# Shaping a nanobody against a protein-glutamate methylesterase

The target was a protein-glutamate methylesterase from unclassified Eubacteriales: MKPEIIAIASSTGGPSALRKICARLSEKIDVPIVIVQHMPKGFISSFAESLNVISRLRVKEAAEGEKLESGVVYIAPGGVHMIITSERNYKTVRMEESQALNGVKPAADRLFMSISDTYKGKNILAVVVTGMGKDGTIGVQYIKSNCNCYCITESKKTSVIYGMPKSVYEAGLSDMEVDLDKIADEINKIVVGWGS

The starting nanobody, numbered sequentially along its chain, was: QVQLQESGGGSVQAGGSLRLSCVASGSVSSIYRMDWYRQAPGKQRELVAGIDDDGSTAYGDFVKGRFTISRDNAKNTVYLQMDSLKPEDTAVYYCAADILTLSGLFDEYWGHGTQVTVSS

Folding the sequences together gives this model.
């Protein structure tokens, strides 16, 4: 199945993990990628630019109201929740100023729930990598309830903190456990190798 | 150019304490996260503790309340207070940090490590 959107959740150890993933993502990926990394507002812009420099895809900090474009990677700003909404012919990023969820803002669960609502019946690729806590688990459950979801979790072997991927795995929601250095390869196979 | 320098390692008897320090110097604008890792001979590197710029902490499972991480943002320094040390804590301890440089680069940096040896 070719996903219409890729959603990635990360926390502790995430900046290093996302650098490794973004460096190897194929330029032929033709769907949007949305990322929650638990990180304060003051660092997100520079972090997004650091990923942009090493990536073959455009990587940017997401802006309120912008349209999701094919092959662009959107990093959630700090201090707000990033959600996806539908317009007539396209999907839009919105920023939601509400209370922290799972003790964090942005929360992967909030983003994933919004994807569950806006991509009903559609193909979704969810990826959960290193991080403390369980953010992303409830979100993947929602996506699997309403969408055709494939979920990759980072392996225990490579996770800096095997918390978020462990929580998803133990909930029975992971379709594949992948070592960090192979995650981009699996994403490329799913998106480019089958649907291109 | 950014450098991380660990200090405070050494030899101590089981049950003793040590305090490790790591200072970031050079073209540092701000530091998001600072971590301590350790690696014993023949073993894989493992996270000991980490601390974010807002003071949020994470500890490896083996720590079990014995170690405390803290940071001084004004000095770009992270500390690891190690109490109730055991011979199995013997390792080289590495400092790592996610740093925003004055030129606007955001990247991960590592120190050279400091030896901790715990005698039975």
């Amino acid at each position: 199945m070719k996903p219409e959107i890729i959603a990635i959740a990360s926390s502790t150890g995430g900046p290093s993990a996302l650098r490794k993933i973004c460096a190897r993502l194929s330029e032929k990926i033709d769907v949007p990628i949305v990322i929650v990394q638990h990180m304060p507002k003051g660092f997100i812009s520079s972090f997004a630019e650091s990923l942009n420099v090493i990536s073959r895809l455009r990587v940017k900090e997401a802006a309120e109201g912008e349209k999701l474009e094919s092959g662009v990677v959107y990093i959630a700003p700090g201090g707000v929740h990033m959600i996806i909404t539908s317009e007539r012919n396209y999907k839009t990023v919105r920023m939601e100023e509400s209370q922290a969820l799972n003790g964090v803002k942005p929360a992967a669960d909030r983003l994933f729930m919004s994807i569950s609502d806006t991509y009903k019946g559609k193909n979704i690729l969810a990826v959960v990598v290193t991080g403390m806590g369980k953010d992303g688990t409830i979100g993947v459950q929602y996506i699997k309830s309403n969408c055709n979801c494939y979920c990759i979790t980072e392996s225990k072997k490579t996770s800096v903190i095997y918390g978020m991927p462990k929580s998803v795995y133990e909930a029975g929601l992971s379709d594949m456990e992948v070592d960090l250095d192979k995650i981009a390869d699996e994403i490329n196979k799913i998106v480019v190798g089958w649907g291109s | 150019q950014v450098q991380l320098q660990e200090s405070g390692g050494g030899s101590v008897q089981a049950g003793g304490s040590l305090r490790l320090s790591c200072v970031a110097s050079g073209s540092v604008s701000s530091i998001y996260r600072m971590d301590w890792y350790r690696q014993a001979p023949g073993k894989q590197r493992e996270l000991v503790a980490g601390i974010d710029d807002d003071g949020s902490t994470a500890y490896g499972d083996f720590v079990k309340g014995r170690f405390t991480i803290s940071r001084d943002n004004a000095k770009n320094t992270v500390y690891l207070q190690m109490d109730s040390l055991k011979p199995e804590d013997t390792a080289v301890y590495y400092c790592a940090a996610d740093i925003l440089t004055l030129s606007g680069l955001f990247d991960e940096y590592w120190g050279h490590g400091t030896q901790v040896t715990v005698s039975s």

All structures and binding outcomes here were computed, and none was measured in an experiment.

## CDR3 and the patch around target Phe43

The first variant combined A58N and F106H, and was predicted to bind much more weakly than the starting design. The binder's Phe106, in CDR3, had rested against Met39, Phe43, Ser46 and Phe47 of the target, while Ala58 in CDR2 lay against target Met132. Both substitutions put polar groups where the target offered mostly hydrophobic surface. That mismatch was a plausible cause, although the variant could not be placed reliably enough to examine its contacts.

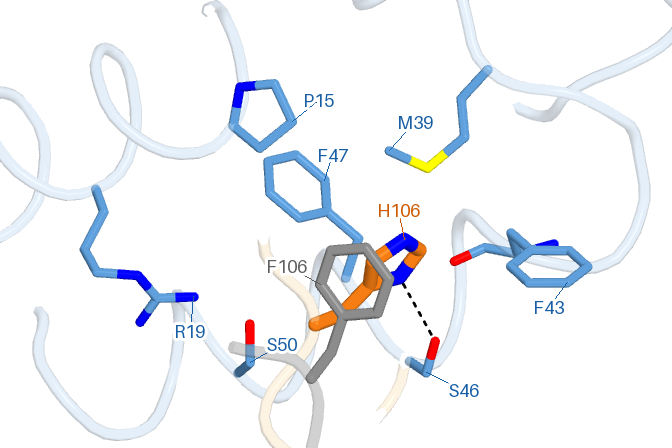
The F106H substitution, with the old side chain in gray, the new one in orange, and target residues including Met39, Phe43 and Phe47 in blue. Only one of the repeated predictions is pictured each time, with dashes for its possible hydrogen bonds; the description keeps to bonds found in a majority of the models.

With Y32L, F106V and D107E, predicted affinity was far lower. The binder's Tyr32, in CDR1, had hydrogen-bonded to the backbone of target His38 and leaned on Met39, Pro40 and Phe43. Its Asp107 had formed a salt bridge with target Arg19. A leucine side chain cannot make tyrosine's hydrogen bond, valine fills less space than phenylalanine, and glutamate holds its charge farther out than aspartate. No dependable complex emerged to show which mattered, and the starting design remained the incumbent, the best so far.

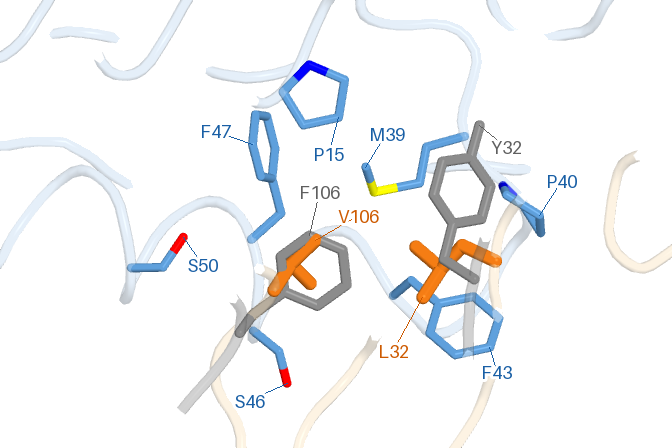
F106V and Y32L beside target Met39, Pro40, Phe43 and Phe47.

The combination of S30A, D54E and F106L was predicted to strengthen binding. The binder's Leu106 covered the same patch as phenylalanine had, and added backbone hydrogen bonds with target Arg19 and Ser50. Perhaps the smaller, still hydrophobic side chain let the loop settle differently. Its neighbor Leu105 gained contact with target Glu49, while Asp107 gave up its salt bridge.

In CDR1, Ala30 lay against target Phe43 just as serine had. In CDR2, Glu54 grazed target Pro40, where aspartate had made no lasting contact. All three substitutions were carried forward in the new incumbent, though this comparison could not divide the credit.

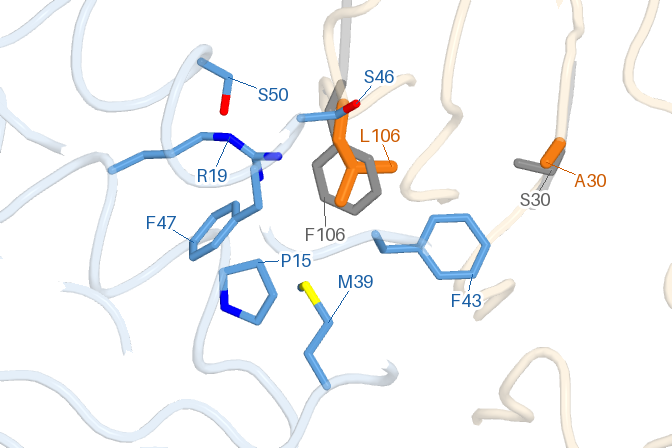
F106L and S30A with target Arg19, Met39, Phe43, Phe47 and Ser50.

## CDR3 beside target Arg19

Pairing D98Q with L106E made the modelled interaction much weaker. The binder's Asp98 had held a salt bridge to target Arg19, which neutral glutamine could not reproduce. Glutamate at 106, meanwhile, brought a charge to the hydrophobic patch, where shedding its water would be costly. Either change could have been responsible, since the variant had no convincing position on the target.

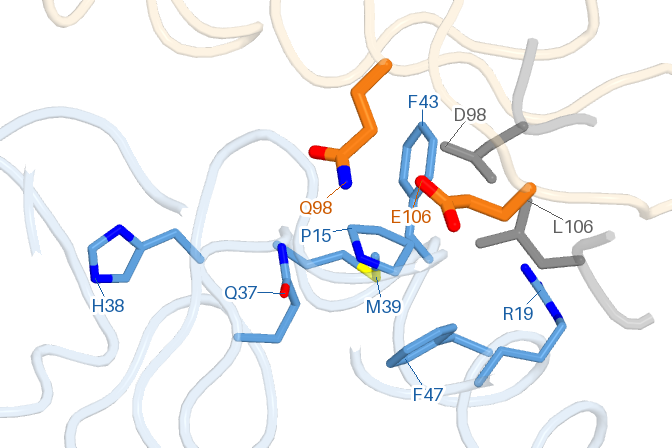
L106E and D98Q near target Arg19, Met39, Phe43 and Phe47.

A variant carrying R33H, T57W and L106D had far lower predicted affinity, and its placement was uncertain. In the incumbent, Arg33 of CDR1 had only brushed target Thr12, and Thr57 of CDR2 had only brushed target Met132. Leu106 was much more involved, so replacing it with a short, charged aspartate was the likeliest cause. A clash from the bulky tryptophan, or an effect of the histidine, could not be excluded.

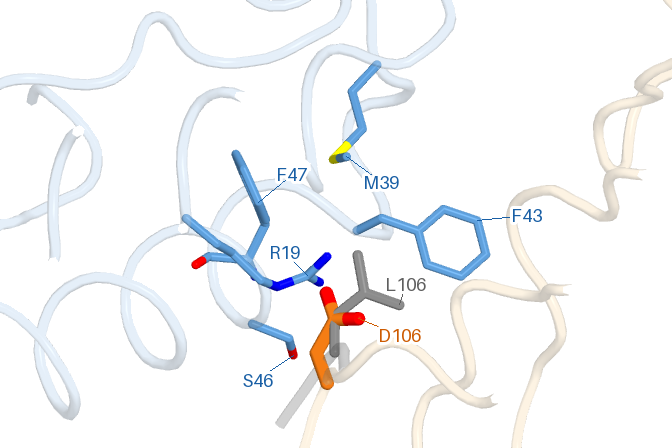
L106D, with the variant overlaid on the earlier design's pose, beside target Arg19, Met39, Phe43 and Phe47.

## CDR2 and the neighboring loops

On its own, E54D was expected to hurt binding badly. Restoring the original aspartate removed the binder's light touch on target Pro40, and the salt bridge between binder Asp98 and target Arg19 disappeared as well. The two acids differ by just one methylene group, so the extra reach may have helped seat the nanobody. The local contact seemed too slight to explain so large an effect, but the reversal did show that Glu54 mattered in this design.

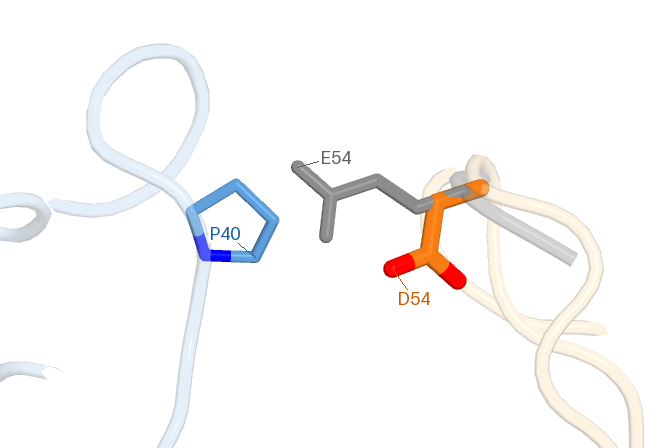
E54D next to target Pro40.

Y59K and L105M together were predicted to weaken binding. Position 59 in CDR2 skimmed target Ile161 with either side chain. In CDR3, Met105 kept leucine's contacts with target Glu49 and Ser50 and also reached Val53. The contacts therefore did not explain the decline. Lysine and methionine are both more flexible than the residues they replaced, which may have carried a cost.

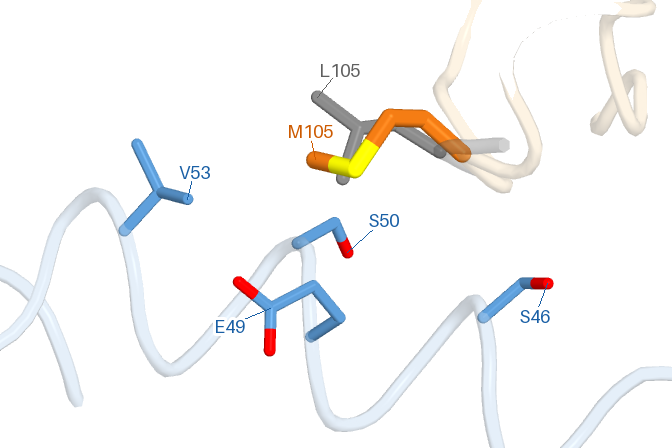
L105M alongside target Ser46, Glu49, Ser50 and Val53.

## CDR3 along the target's helices

Predicted affinity was much lower with I31L, Y59F and L106V, and no trustworthy binding arrangement was found. The binder's Ile31 and Tyr59 had made only glancing contact with target Phe43 and Ile161, respectively, which pointed suspicion toward position 106. Valine is hydrophobic, but it is shorter than leucine and branches next to the backbone. It may have fallen short of the patch or disturbed the loop's hydrogen bonds, though it was not tested alone.

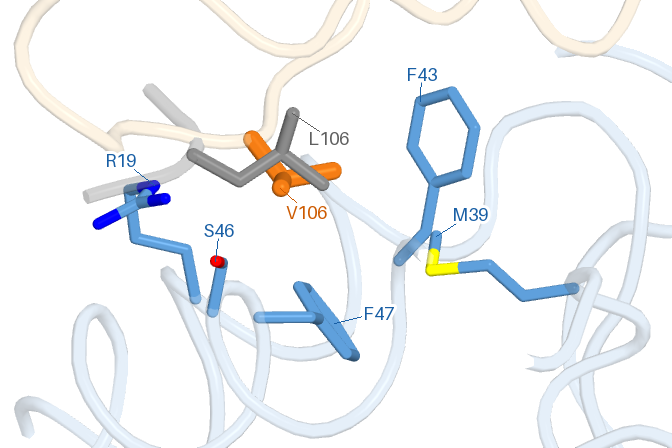
L106V among target Arg19, Met39, Phe43, Ser46 and Phe47.

The modelled interaction got far weaker when L106R was paired with D107E. The binder's Asp107 by now had just a faint association with target Arg19 and Ser50, whereas Leu106 was nestled against the hydrophobic patch. Arginine there would bring a long, positively charged side chain onto nonpolar surface close to the target's own Arg19. This remained an inference, because the new contacts could not be established.

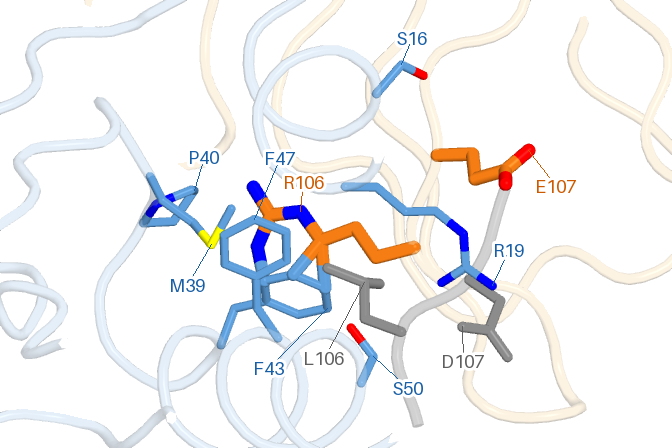
L106R and D107E with target Arg19, Met39, Phe43, Phe47 and Ser50.

D98Y, G104D and L105F, all in CDR3, were together expected to hurt binding severely. Tyrosine removed the charge that had paired with target Arg19. Aspartate replaced a flexible glycine that had made a backbone hydrogen bond with target Ser46, and phenylalanine added bulk where leucine had met target Glu49 and Ser50. Without a credible model of the complex these effects could not be untangled, and the incumbent stayed in place.

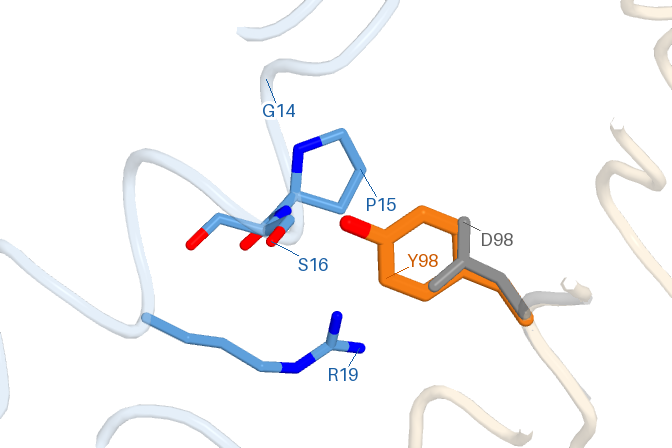
D98Y, with the variant superimposed on the earlier design's pose, near target Gly14, Pro15, Ser16 and Arg19.

## CDR1 and CDR2

The single substitution S29R was predicted to make the nanobody bind more tightly, and it joined the incumbent. Neither serine nor arginine at this CDR1 position kept any consistent contact with the target, so the contacts offered no explanation. An influence on loop shape or longer-range electrostatics was possible.

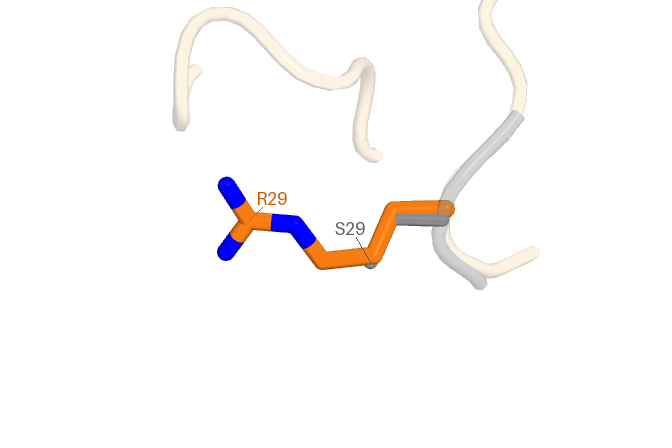
S29R in the binder, with no target residue near enough to be drawn.

With Y32V and A58D, the nanobody was predicted to bind much more weakly. Its Val32 still met target Pro40 and Phe43, but lost tyrosine's contact with Met39 and the hydrogen bond to the His38 backbone. Its Asp58 found no stable partner where alanine had fitted against target Met132 and Ile161, nonpolar residues poorly suited to a charge.

The whole binder also shifted. Framework residues Gln44 and Leu47 parted from target Lys157 and Val160, respectively, and binder Asp98 lost its salt bridge. One or both of the replaced residues had apparently helped set the nanobody's orientation.

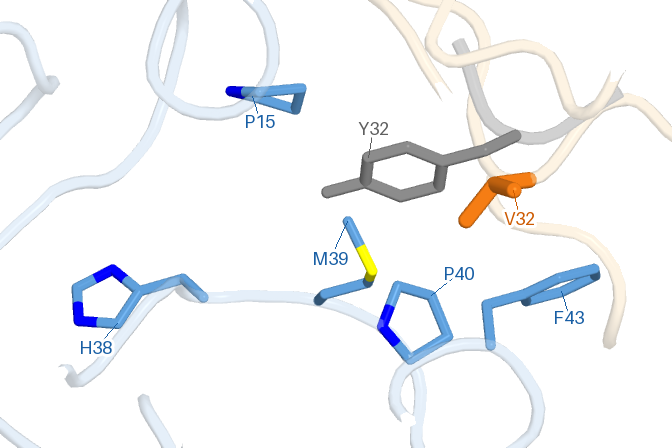
Y32V beside target His38, Met39, Pro40 and Phe43.

R33T and D53I made the modelled interaction stronger, and both were carried forward. The binder's Thr33 gave up arginine's marginal contact with target Thr12. In CDR2, Ile53 lay against target Phe43 as aspartate had, but presented hydrocarbon to the aromatic ring in place of a charge. That better match was a reasonable explanation, although removing the arginine may also have contributed.

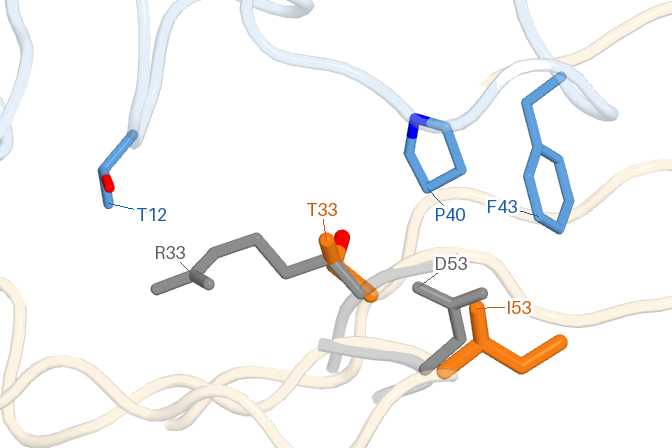
D53I and R33T with target Thr12, Pro40 and Phe43.

## CDR3 around target Ser46

G104Q left predicted affinity essentially unchanged. The backbone hydrogen bond with target Ser46 persisted, consistent with an interaction that did not depend on the binder's side chain. There seemed to be room for glutamine but little for it to add, so the incumbent kept glycine.

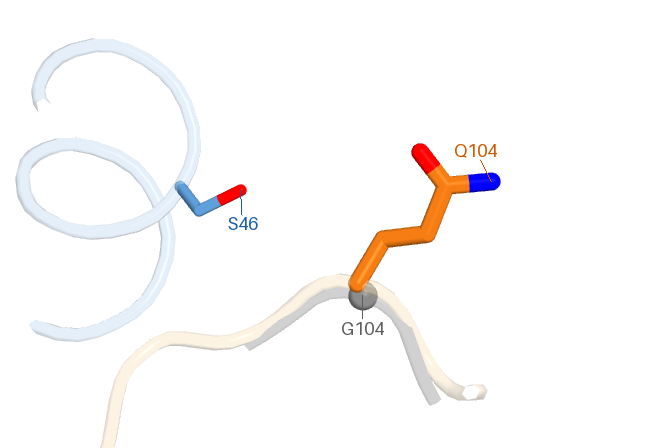
G104Q next to target Ser46.

L106Y, made alone, was predicted to weaken binding sharply. Leucine had combined a fit against target Met39, Phe43, Ser46 and Phe47 with backbone hydrogen bonds to Arg19 and Ser50, whereas the tyrosine variant could not be positioned with any certainty. Phenylalanine had been accommodated here in the starting design, so an aromatic ring alone was an incomplete explanation. Tyrosine's hydroxyl may have added length and polarity that the patch could not accept.

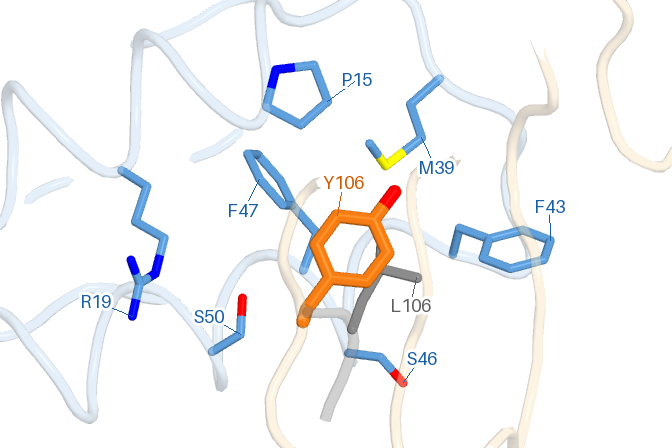
L106Y among target Arg19, Met39, Phe43, Ser46, Phe47 and Ser50.

## The whole interface

The best design carried S29R, S30A, R33T, D53I, D54E and F106L. Its interface was modelled with confidence, and its predicted affinity was far higher than that of the starting nanobody.

Its sequence was: QVQLQESGGGSVQAGGSLRLSCVASGSVRAIYTMDWYRQAPGKQRELVAGIDIEGSTAYGDFVKGRFTISRDNAKNTVYLQMDSLKPEDTAVYYCAADILTLSGLLDEYWGHGTQVTVSS

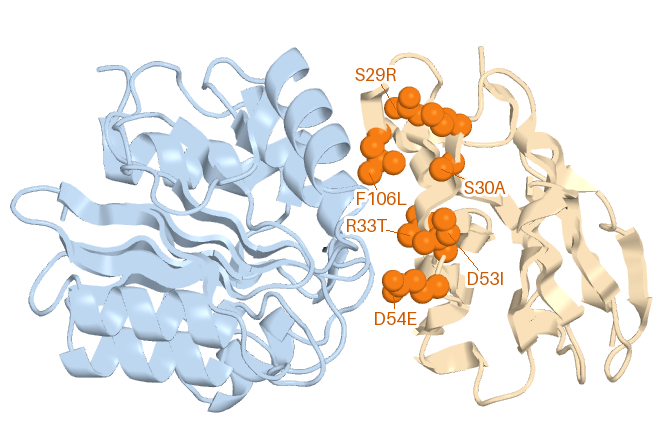
The final complex, with the target in pale blue, the binder in pale orange, and side chains that differ from the start as orange spheres.

The predictions favored a binder that surrounded target Phe43 with nonpolar surface, supplied here by Ala30, Tyr32, Ile53, Leu100 and Leu106. At 106 they favored a medium-sized hydrophobic side chain, and at 32 a tyrosine able to hydrogen-bond to the target's His38 backbone. They also preferred glutamate to aspartate at binder position 54 and arginine to serine at 29, for reasons the contacts left unclear.

Around that center, the favored design paired an acidic Asp98 with target Arg19 and hydrogen-bonded Glu108 to target Ser16. Its Gly104 and Leu106 made backbone hydrogen bonds, while Leu105 lay along target Glu49, Ser50 and Val53. A second, largely hydrophobic area joined the binder's small Ala58 to target Met132, and its framework Tyr37, Gln44 and Leu47 to the stretch containing target Lys157, Val160 and Ile161.

The clearest things to avoid in the binder were tyrosine at 106 and aspartate at 54, each tested alone. With less certainty, because the substitutions came in groups, the predictions also disfavored a charged residue, histidine or valine at 106, an aliphatic replacement for Tyr32, a polar residue at 58, and loss of the acid at 98.